A binding site that mixes oily and charged side chains poses a chemical problem: a binder has to cover the hydrophobic patches without stranding the charges beside them. The site here, built from helices and loops, belongs to a thiaminase-2/PQQC domain-containing protein from Mamiellales, and the binder is a nanobody. Every structure and every shift in binding below comes from computation, not experiment.

Target sequence: MTASGSFVHQMATGELPREKYLRYLSQDAYFLFHFNRAYAQALRLAADVDEQRVFHELIGGVLDELKLHSAACEKWGVDVDAVEVHAASRAYVEFLESLHGKSSLELVAGMIPCMRLYAYVGRYFLTRADAGVDGIPDPRTSPYAEWFEAYGGDEMESLACRLESLLPEEIEDERAVDNYVEAIRLERDFFAAHA

Starting nanobody: QVQLVESGGGLVQAEGSLRLSCLVSGDSLLFYILGWYRQAPGKQREFVARILGERFTKYADSVRGRFTISKDNSKKTLYLQMGSLQPEDTAVYYCRLETPSDYWGQGTQVTVSS

This is the structural model for those sequences.
Amino acid sequence: MTASGSFVHQMATGELPREKYLRYLSQDAYFLFHFNRAYAQALRLAADVDEQRVFHELIGGVLDELKLHSAACEKWGVDVDAVEVHAASRAYVEFLESLHGKSSLELVAGMIPCMRLYAYVGRYFLTRADAGVDGIPDPRTSPYAEWFEAYGGDEMESLACRLESLLPEEIEDERAVDNYVEAIRLERDFFAAHA
Amino acid sequence: QVQLVESGGGLVQAEGSLRLSCLVSGDSLLFYILGWYRQAPGKQREFVARILGERFTKYADSVRGRFTISKDNSKKTLYLQMGSLQPEDTAVYYCRLETPSDYWGQGTQVTVSS
Repeated sequence: MTASGSFVHQMATGELPREKYLRYLSQDAYFLFHFNRAYAQALRLAADVDEQRVFHELIGGVLDELKLHSAACEKWGVDVDAVEVHAASRAYVEFLESLHGKSSLELVAGMIPCMRLYAYVGRYFLTRADAGVDGIPDPRTSPYAEWFEAYGGDEMESLACRLESLLPEEIEDERAVDNYVEAIRLERDFFAAHA
Repeated sequence: QVQLVESGGGLVQAEGSLRLSCLVSGDSLLFYILGWYRQAPGKQREFVARILGERFTKYADSVRGRFTISKDNSKKTLYLQMGSLQPEDTAVYYCRLETPSDYWGQGTQVTVSS
């Protein structure tokens, strides 16, 4: 994910062609619509008002993300609705759709990897830049700086932690573990498709 | 290419402690599923502990409360802290990276004397 030549590394150095970035954003917008439907199902299954509030905030975060993606695509003349859906995006959406018939534990376990991975990657590059780590340019000077600032900031980390807090640290349910593992695979394939 | 190298095994007396390390080489990252398995003489390899992402764990019943799995992303190292060791913990311990491909280390011997 963060290795030299990877999609996110190319964004951090500024070497990623803008065409690839905009293609990614349009695919991510397609994905985020369905991700939010999964959060809506989690809201429906919530056990109390406090959990409902968590999913309300998570849904709001996705809607804000969609506005940023749309604005970026519009700024560069890309019609996000005209983009062909990549097979990796379709596979991920099919996985999310499969969660609608499952328990709250299985659903949340399948959604955590997306949130945690983005927060991890964003922070990884921002903190290495802040620490002056050799060979990692400051992502804030990249044309893609807003991506890193959005995902590597305290707000994204807070949302990821809140989602994770809905599960016990020790997960006994093997189906929840399987969903976590599958989501990790789908995240890797999604980013690899745009490198 | 990913390589897993275990270390920290050895001989220890019952009720003792030992910490195993697994260095993950290559650029396959520690965000994925990492775990420890063990194989005693004459037995099949069995699950010991697993860490999912940054904070979620699963333990075998036989080690819960005595063993702790952890990792250090900056050192690309998975750990198994083993406490209250008993002779039945004697085995070769293997680390595993499950995602994206299934990788195993070479194993490190742990021997617990009575």

Residues are numbered sequentially along each chain, without an antibody numbering scheme. Each round alters the template, meaning the best design so far, and is judged against it. Changes are always in the nanobody, whose binding loops are CDR1, CDR2 and CDR3.

Problem: In CDR2, Phe56 nestles among the target's Ile112, Glu164, Leu167, Glu169, Ile171 and Tyr180. What does round 1, F56R, do?

Solution: It ranks far lower, and the complex can no longer be modelled reliably. Despite the nearby glutamates, this pocket is largely hydrophobic and probably cannot accommodate a buried charge.

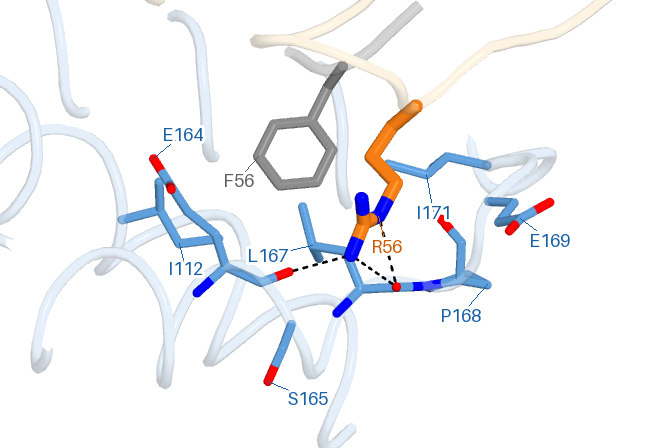
F56R beside target Ile112, Leu167 and Ile171, with the old side chain gray, the new one orange and target residues blue. Throughout, dashed lines are the polar contacts of just the one model drawn; the text counts only contacts that most of the models share.

Problem: Round 2 makes S28D and F31I in CDR1. Ser28 has no lasting partner, while Phe31 lies against the target's Leu117 and Ile184. How does the pair fare?

Solution: It is a better predicted binder and becomes the template. Asp28 hydrogen-bonds to target Thr2 and rests against Tyr120, while Ile31 touches Leu117 and Tyr120. These contacts seem to outweigh a lost salt bridge between framework Arg64 and target Glu172, though neither change can be credited alone.

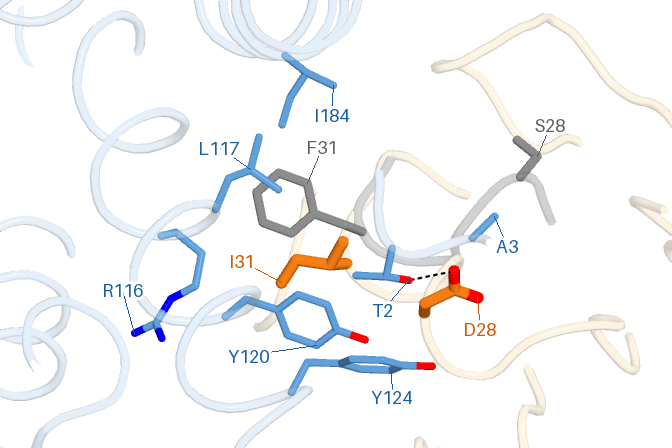
S28D and F31I near target Thr2, Leu117, Tyr120 and Ile184.

Problem: Asp27 in CDR1 makes no consistent contact with the target. What follows from D27A in round 3?

Solution: The variant is far inferior by the score. Ala27 finds no partner either, and the binder's Arg64 even regains target Glu172, so the contacts do not explain the drop. Perhaps Asp27 helps shape its loop.

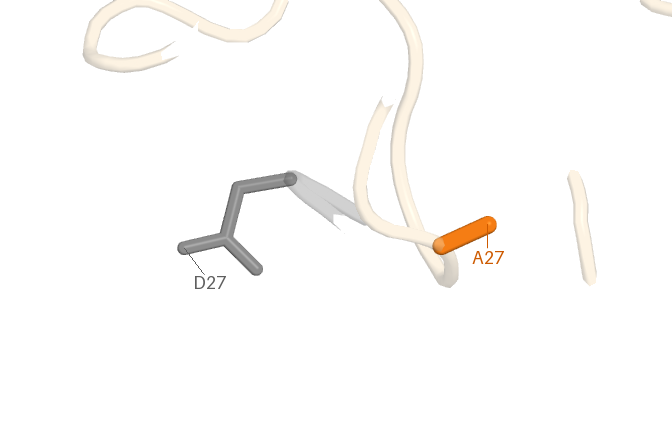
D27A, with the old binder laid onto the new pose and no target residue close enough to draw.

Problem: Round 4 shortens neighboring CDR2 residues with E54D and R55S. Glu54 leans on the target's Arg116, and Arg55 on its Glu164. What is the effect?

Solution: The pair underperforms badly in silico. Asp54 loses touch with the target, and Ser55 only grazes Glu169. The binder's Phe56 also slips away from target Pro168 and Glu169, suggesting that the whole loop sits less snugly.

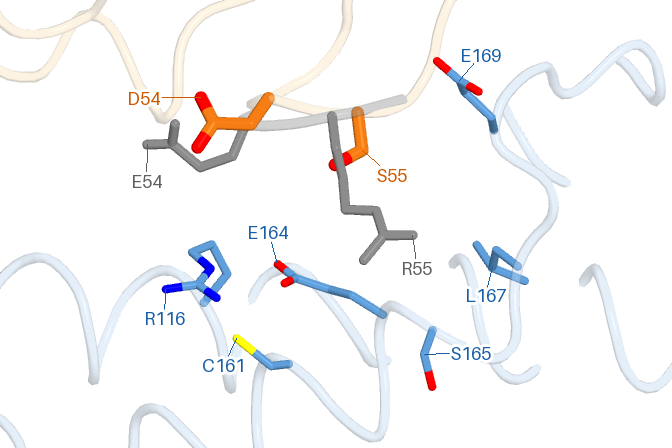
E54D and R55S near target Arg116, Glu164 and Glu169.

Problem: Asp28 engages the target's Thr2 and Tyr120, while Thr99 in CDR3 just brushes its Val181. How do D28L and T99G perform in round 5?

Solution: They rank lower. Leu28 meets target Met1, Leu117 and Tyr120 but cannot keep the side-chain hydrogen bond, and Gly99 only skims Ile184. The binder's Phe56 also loses target Tyr180. The missing hydrogen bond or glycine's flexibility could be responsible.

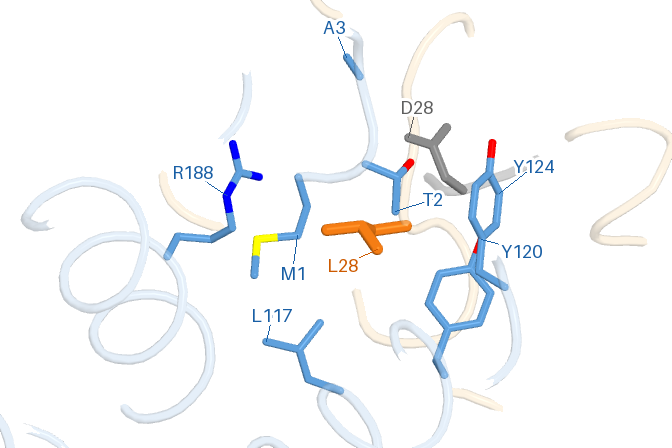
D28L near target Met1, Thr2, Leu117 and Tyr120.

Problem: Round 6 tests R55S alone, replacing the arginine that lies along target Glu164. What happens with Glu54 left in place?

Solution: This is a much poorer predicted binder. Ser55 holds no partner, and Phe56 next door loses the target's Ile112, Pro168 and Glu169. Arg55 probably helps seat that ring. Its loss could account for round 4, leaving the effect of E54D unknown.

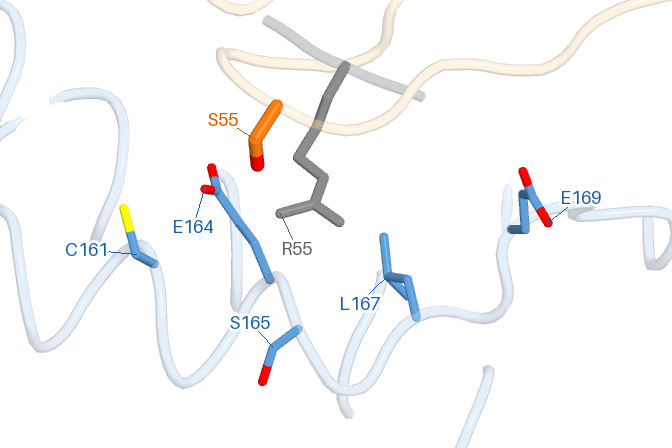
R55S near target Glu164, Ser165 and Glu169.

Problem: Round 7 combines R50S and F56L in CDR2. Arg50 rests on target Val177, and Phe56 fills the pocket between target Ile112 and Tyr180. What do smaller side chains do here?

Solution: They are expected to hurt considerably. Ser50 falls out of contact. Leu56 keeps target Leu167, Ile171 and Tyr180 but misses the rest of the pocket, including Ile112. Lost packing at either position, or both, is the likely cost.

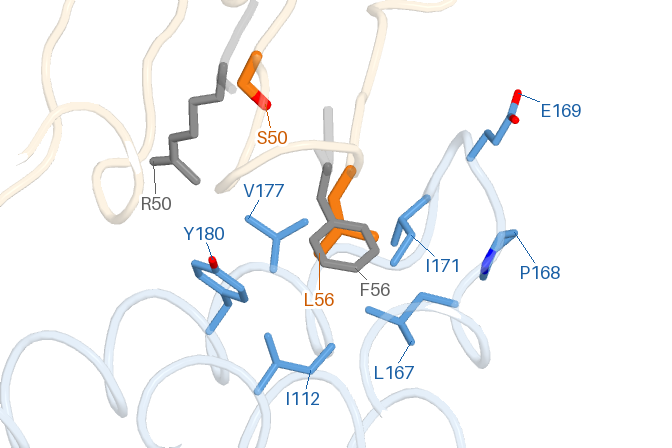
R50S and F56L near target Leu167, Ile171, Val177 and Tyr180.

Problem: Pro100 in CDR3 sits against the target's Arg188. How does P100D, in round 8, compare?

Solution: It is inferior by the score, although Asp100 does form a salt bridge with Arg188. An exposed ion pair competes with water and may be worth less than proline's packing and backbone rigidity.

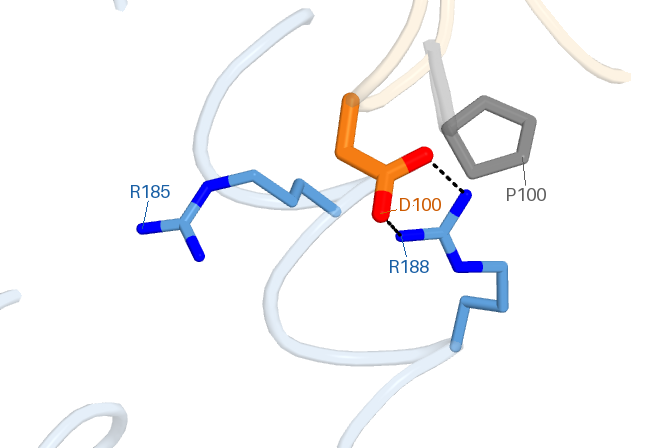
P100D near target Arg185 and Arg188, with the old binder laid onto the new pose.

Problem: Round 9 is D28E, lengthening the aspartate that hydrogen-bonds to target Thr2 and touches Tyr120. What difference does one methylene make?

Solution: The design ranks lower, and Glu28 settles on no target residue. Since the charge is unchanged, this position seems to depend on placing the carboxylate at just the right distance.

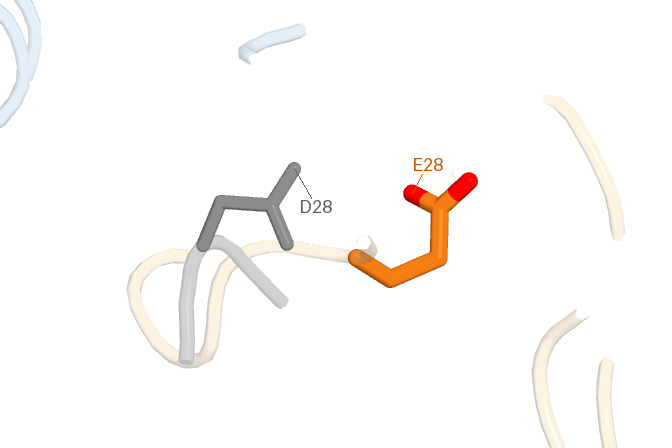
D28E, with the old binder laid onto the new pose and no target residue near enough to draw.

Problem: Leu30 in CDR1 has no regular partner on the target. What does L30E bring in round 10?

Solution: It outperforms the template in silico and replaces it. Glu30 lies against target Tyr120, while the binder's Asp28 gains target Met1 and its Lys58 gains target Glu174. Glutamate plausibly suits this edge, offering its methylenes to the tyrosine and its charge to water or nearby arginines.

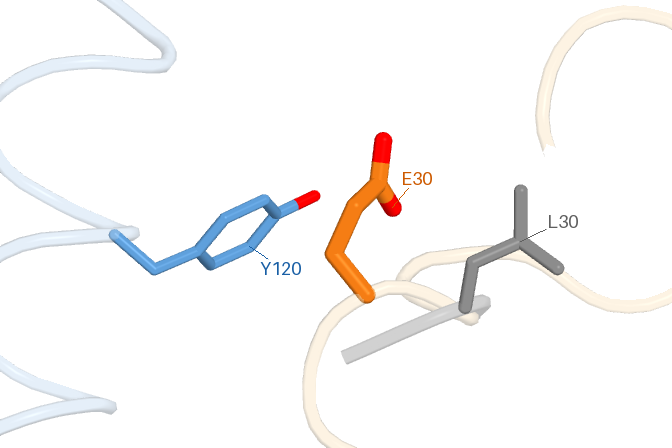
L30E beside target Tyr120.

Problem: Round 11 pairs Y32E in CDR1 with T99E in CDR3. Tyr32 contacts target Ile184, and Thr99 now lightly touches target Arg188. Where does that leave the design?

Solution: It ranks about level, so the template stays. Glu99 stretches over target Val181 and Ile184 and forms salt bridges with Arg185 and Arg188. However, Glu32 makes no lasting contact, and Asp28 loses target Met1 and the backbone of Thr2. Gains and losses may cancel.

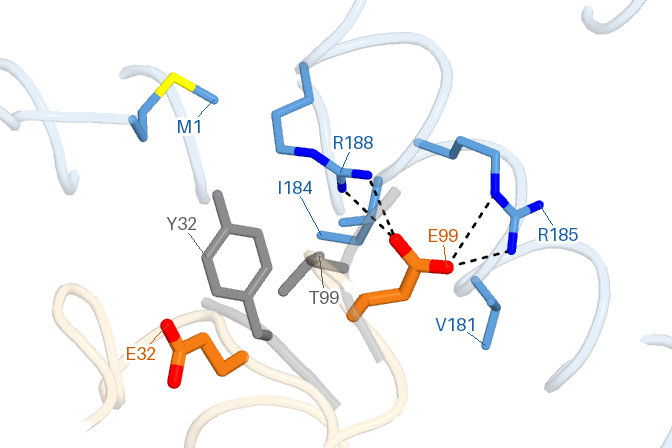
Y32E and T99E near target Val181, Ile184, Arg185 and Arg188.

Problem: Asp28 now hydrogen-bonds to the target's Met1, Thr2 and Tyr120. Arg50 touches target Val177 and forms a salt bridge with Glu174. What comes of D28V and R50W in round 12?

Solution: The variant is far inferior by the score, with no trustworthy bound arrangement. Valine cannot supply aspartate's hydrogen bonds, and tryptophan brings bulk without arginine's charge. Either could unsettle the interface.

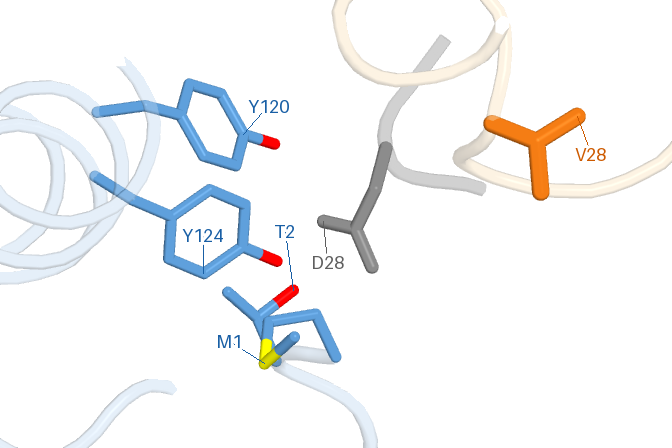
D28V near target Met1, Thr2 and Tyr120, with the variant laid onto the earlier design's pose.

Problem: Round 13 trims a methyl group from each of two residues with I33V and T99S. Ile33 in CDR1 contacts target Val181 and Ile184, while Thr99 hardly reaches target Arg188. What is the result?

Solution: The pair ranks higher and becomes the template. Val33 meets target Tyr180 and Val181. Ser99 hydrogen-bonds to the backbone of Val181 and sits against Ile184. Elsewhere, the binder's Glu30 forms a salt bridge with target Arg123, and its Glu98 backbone bonds to target Arg185, although Tyr32 leaves target Ile184. Together, the smaller side chains may let the loops settle closer to the helix.

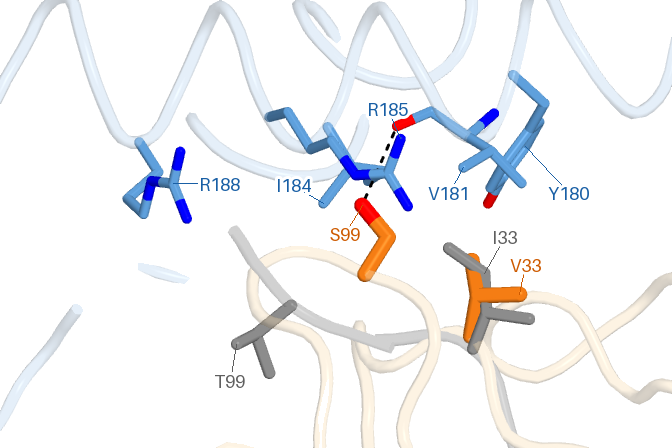
I33V and T99S near target Tyr180, Val181 and Ile184.

Problem: Thr57 in CDR2 makes backbone-to-backbone hydrogen bonds with the target's Glu169 and Ile171. What does T57H do in round 14?

Solution: Predicted binding is essentially unchanged, and the template stands. His57 keeps those bonds and adds contact with target Glu169 and Glu170, while the binder's Arg64 loses target Glu172. The side chain probably matters little because the main chain does the work.

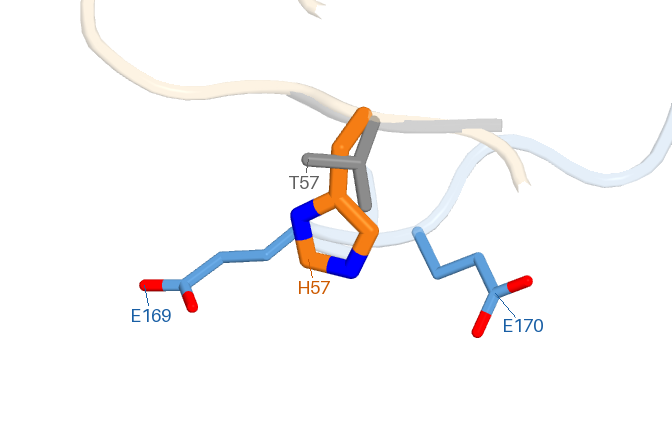
T57H beside target Glu169 and Glu170.

Problem: Round 15 makes D28I and F56H. Asp28 bonds to target Met1, Thr2 and Tyr120, and Phe56 occupies its hydrophobic pocket. How does this combination rank?

Solution: It is a poorer predicted binder. Ile28 only brushes target Tyr120. His56 hydrogen-bonds to the backbone of target Glu164 but loses Ile112, Pro168 and Tyr180. The new bond apparently cannot repay the lost packing and CDR1 hydrogen bonds, though the two changes cannot be separated.

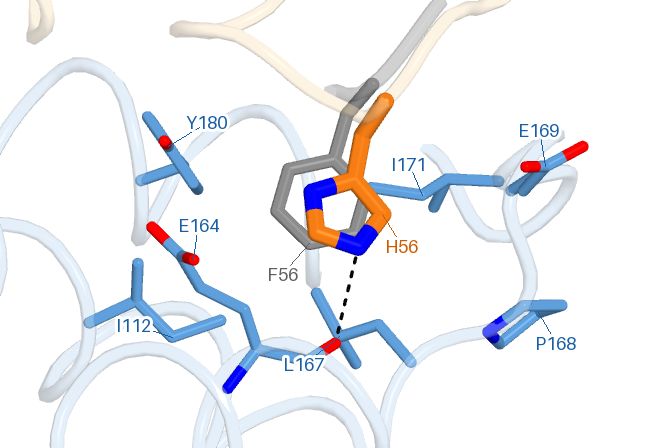
F56H among target Ile112, Glu164, Leu167, Ile171 and Tyr180.

The best design overall is the round 13 template, carrying S28D, L30E, F31I, I33V and T99S. It ranks far higher than the starting nanobody, and its interface is predicted with confidence.

Final nanobody: QVQLVESGGGLVQAEGSLRLSCLVSGDDLEIYVLGWYRQAPGKQREFVARILGERFTKYADSVRGRFTISKDNSKKTLYLQMGSLQPEDTAVYYCRLESPSDYWGQGTQVTVSS

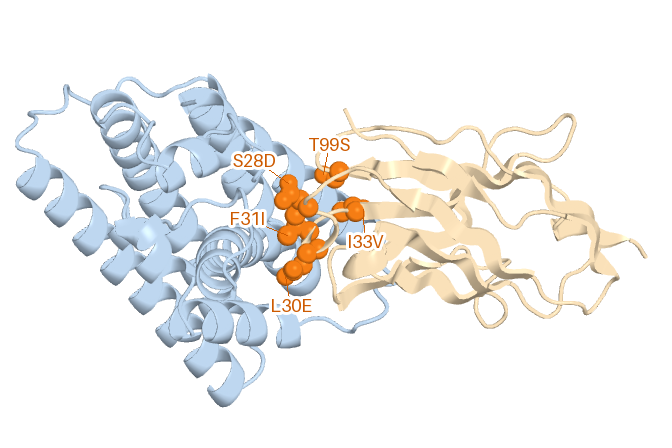
The whole final complex, with the target pale blue, the binder pale orange and side chains that differ from the start as orange spheres.

For this target, the predictions favor a CDR2 built around Phe56, a large nonpolar ring in the pocket lined by target Ile112, Leu167, Ile171 and Tyr180. The binder's Arg55 lies alongside against target Glu164, and its backbone at position 57 pairs with the target's loop. Arg50 and Lys58 supply positive charge to target Glu174, and Leu52 covers target Val177 and Tyr180.

In CDR1, they favor a short acid at 28 for target Met1, Thr2 and Tyr120, a glutamate at 30 for target Tyr120 and Arg123, and an isoleucine at 31 against that same tyrosine. Along the helix bearing target Val181, Ile184 and Arg188, the preferred combination is compact: Val33, Ser99 and Pro100.

The predictions argue against putting charge in the Phe56 pocket, cutting Arg55 down to serine, lengthening Asp28, or swapping Asp27 for alanine, even though it seems idle. Designs with a hydrophobic residue at 28, a replacement for Arg50, or a smaller residue at 56 also rank lower, though each carries a second change. Finally, a new salt bridge is not enough reason to give up a well-seated residue such as Pro100.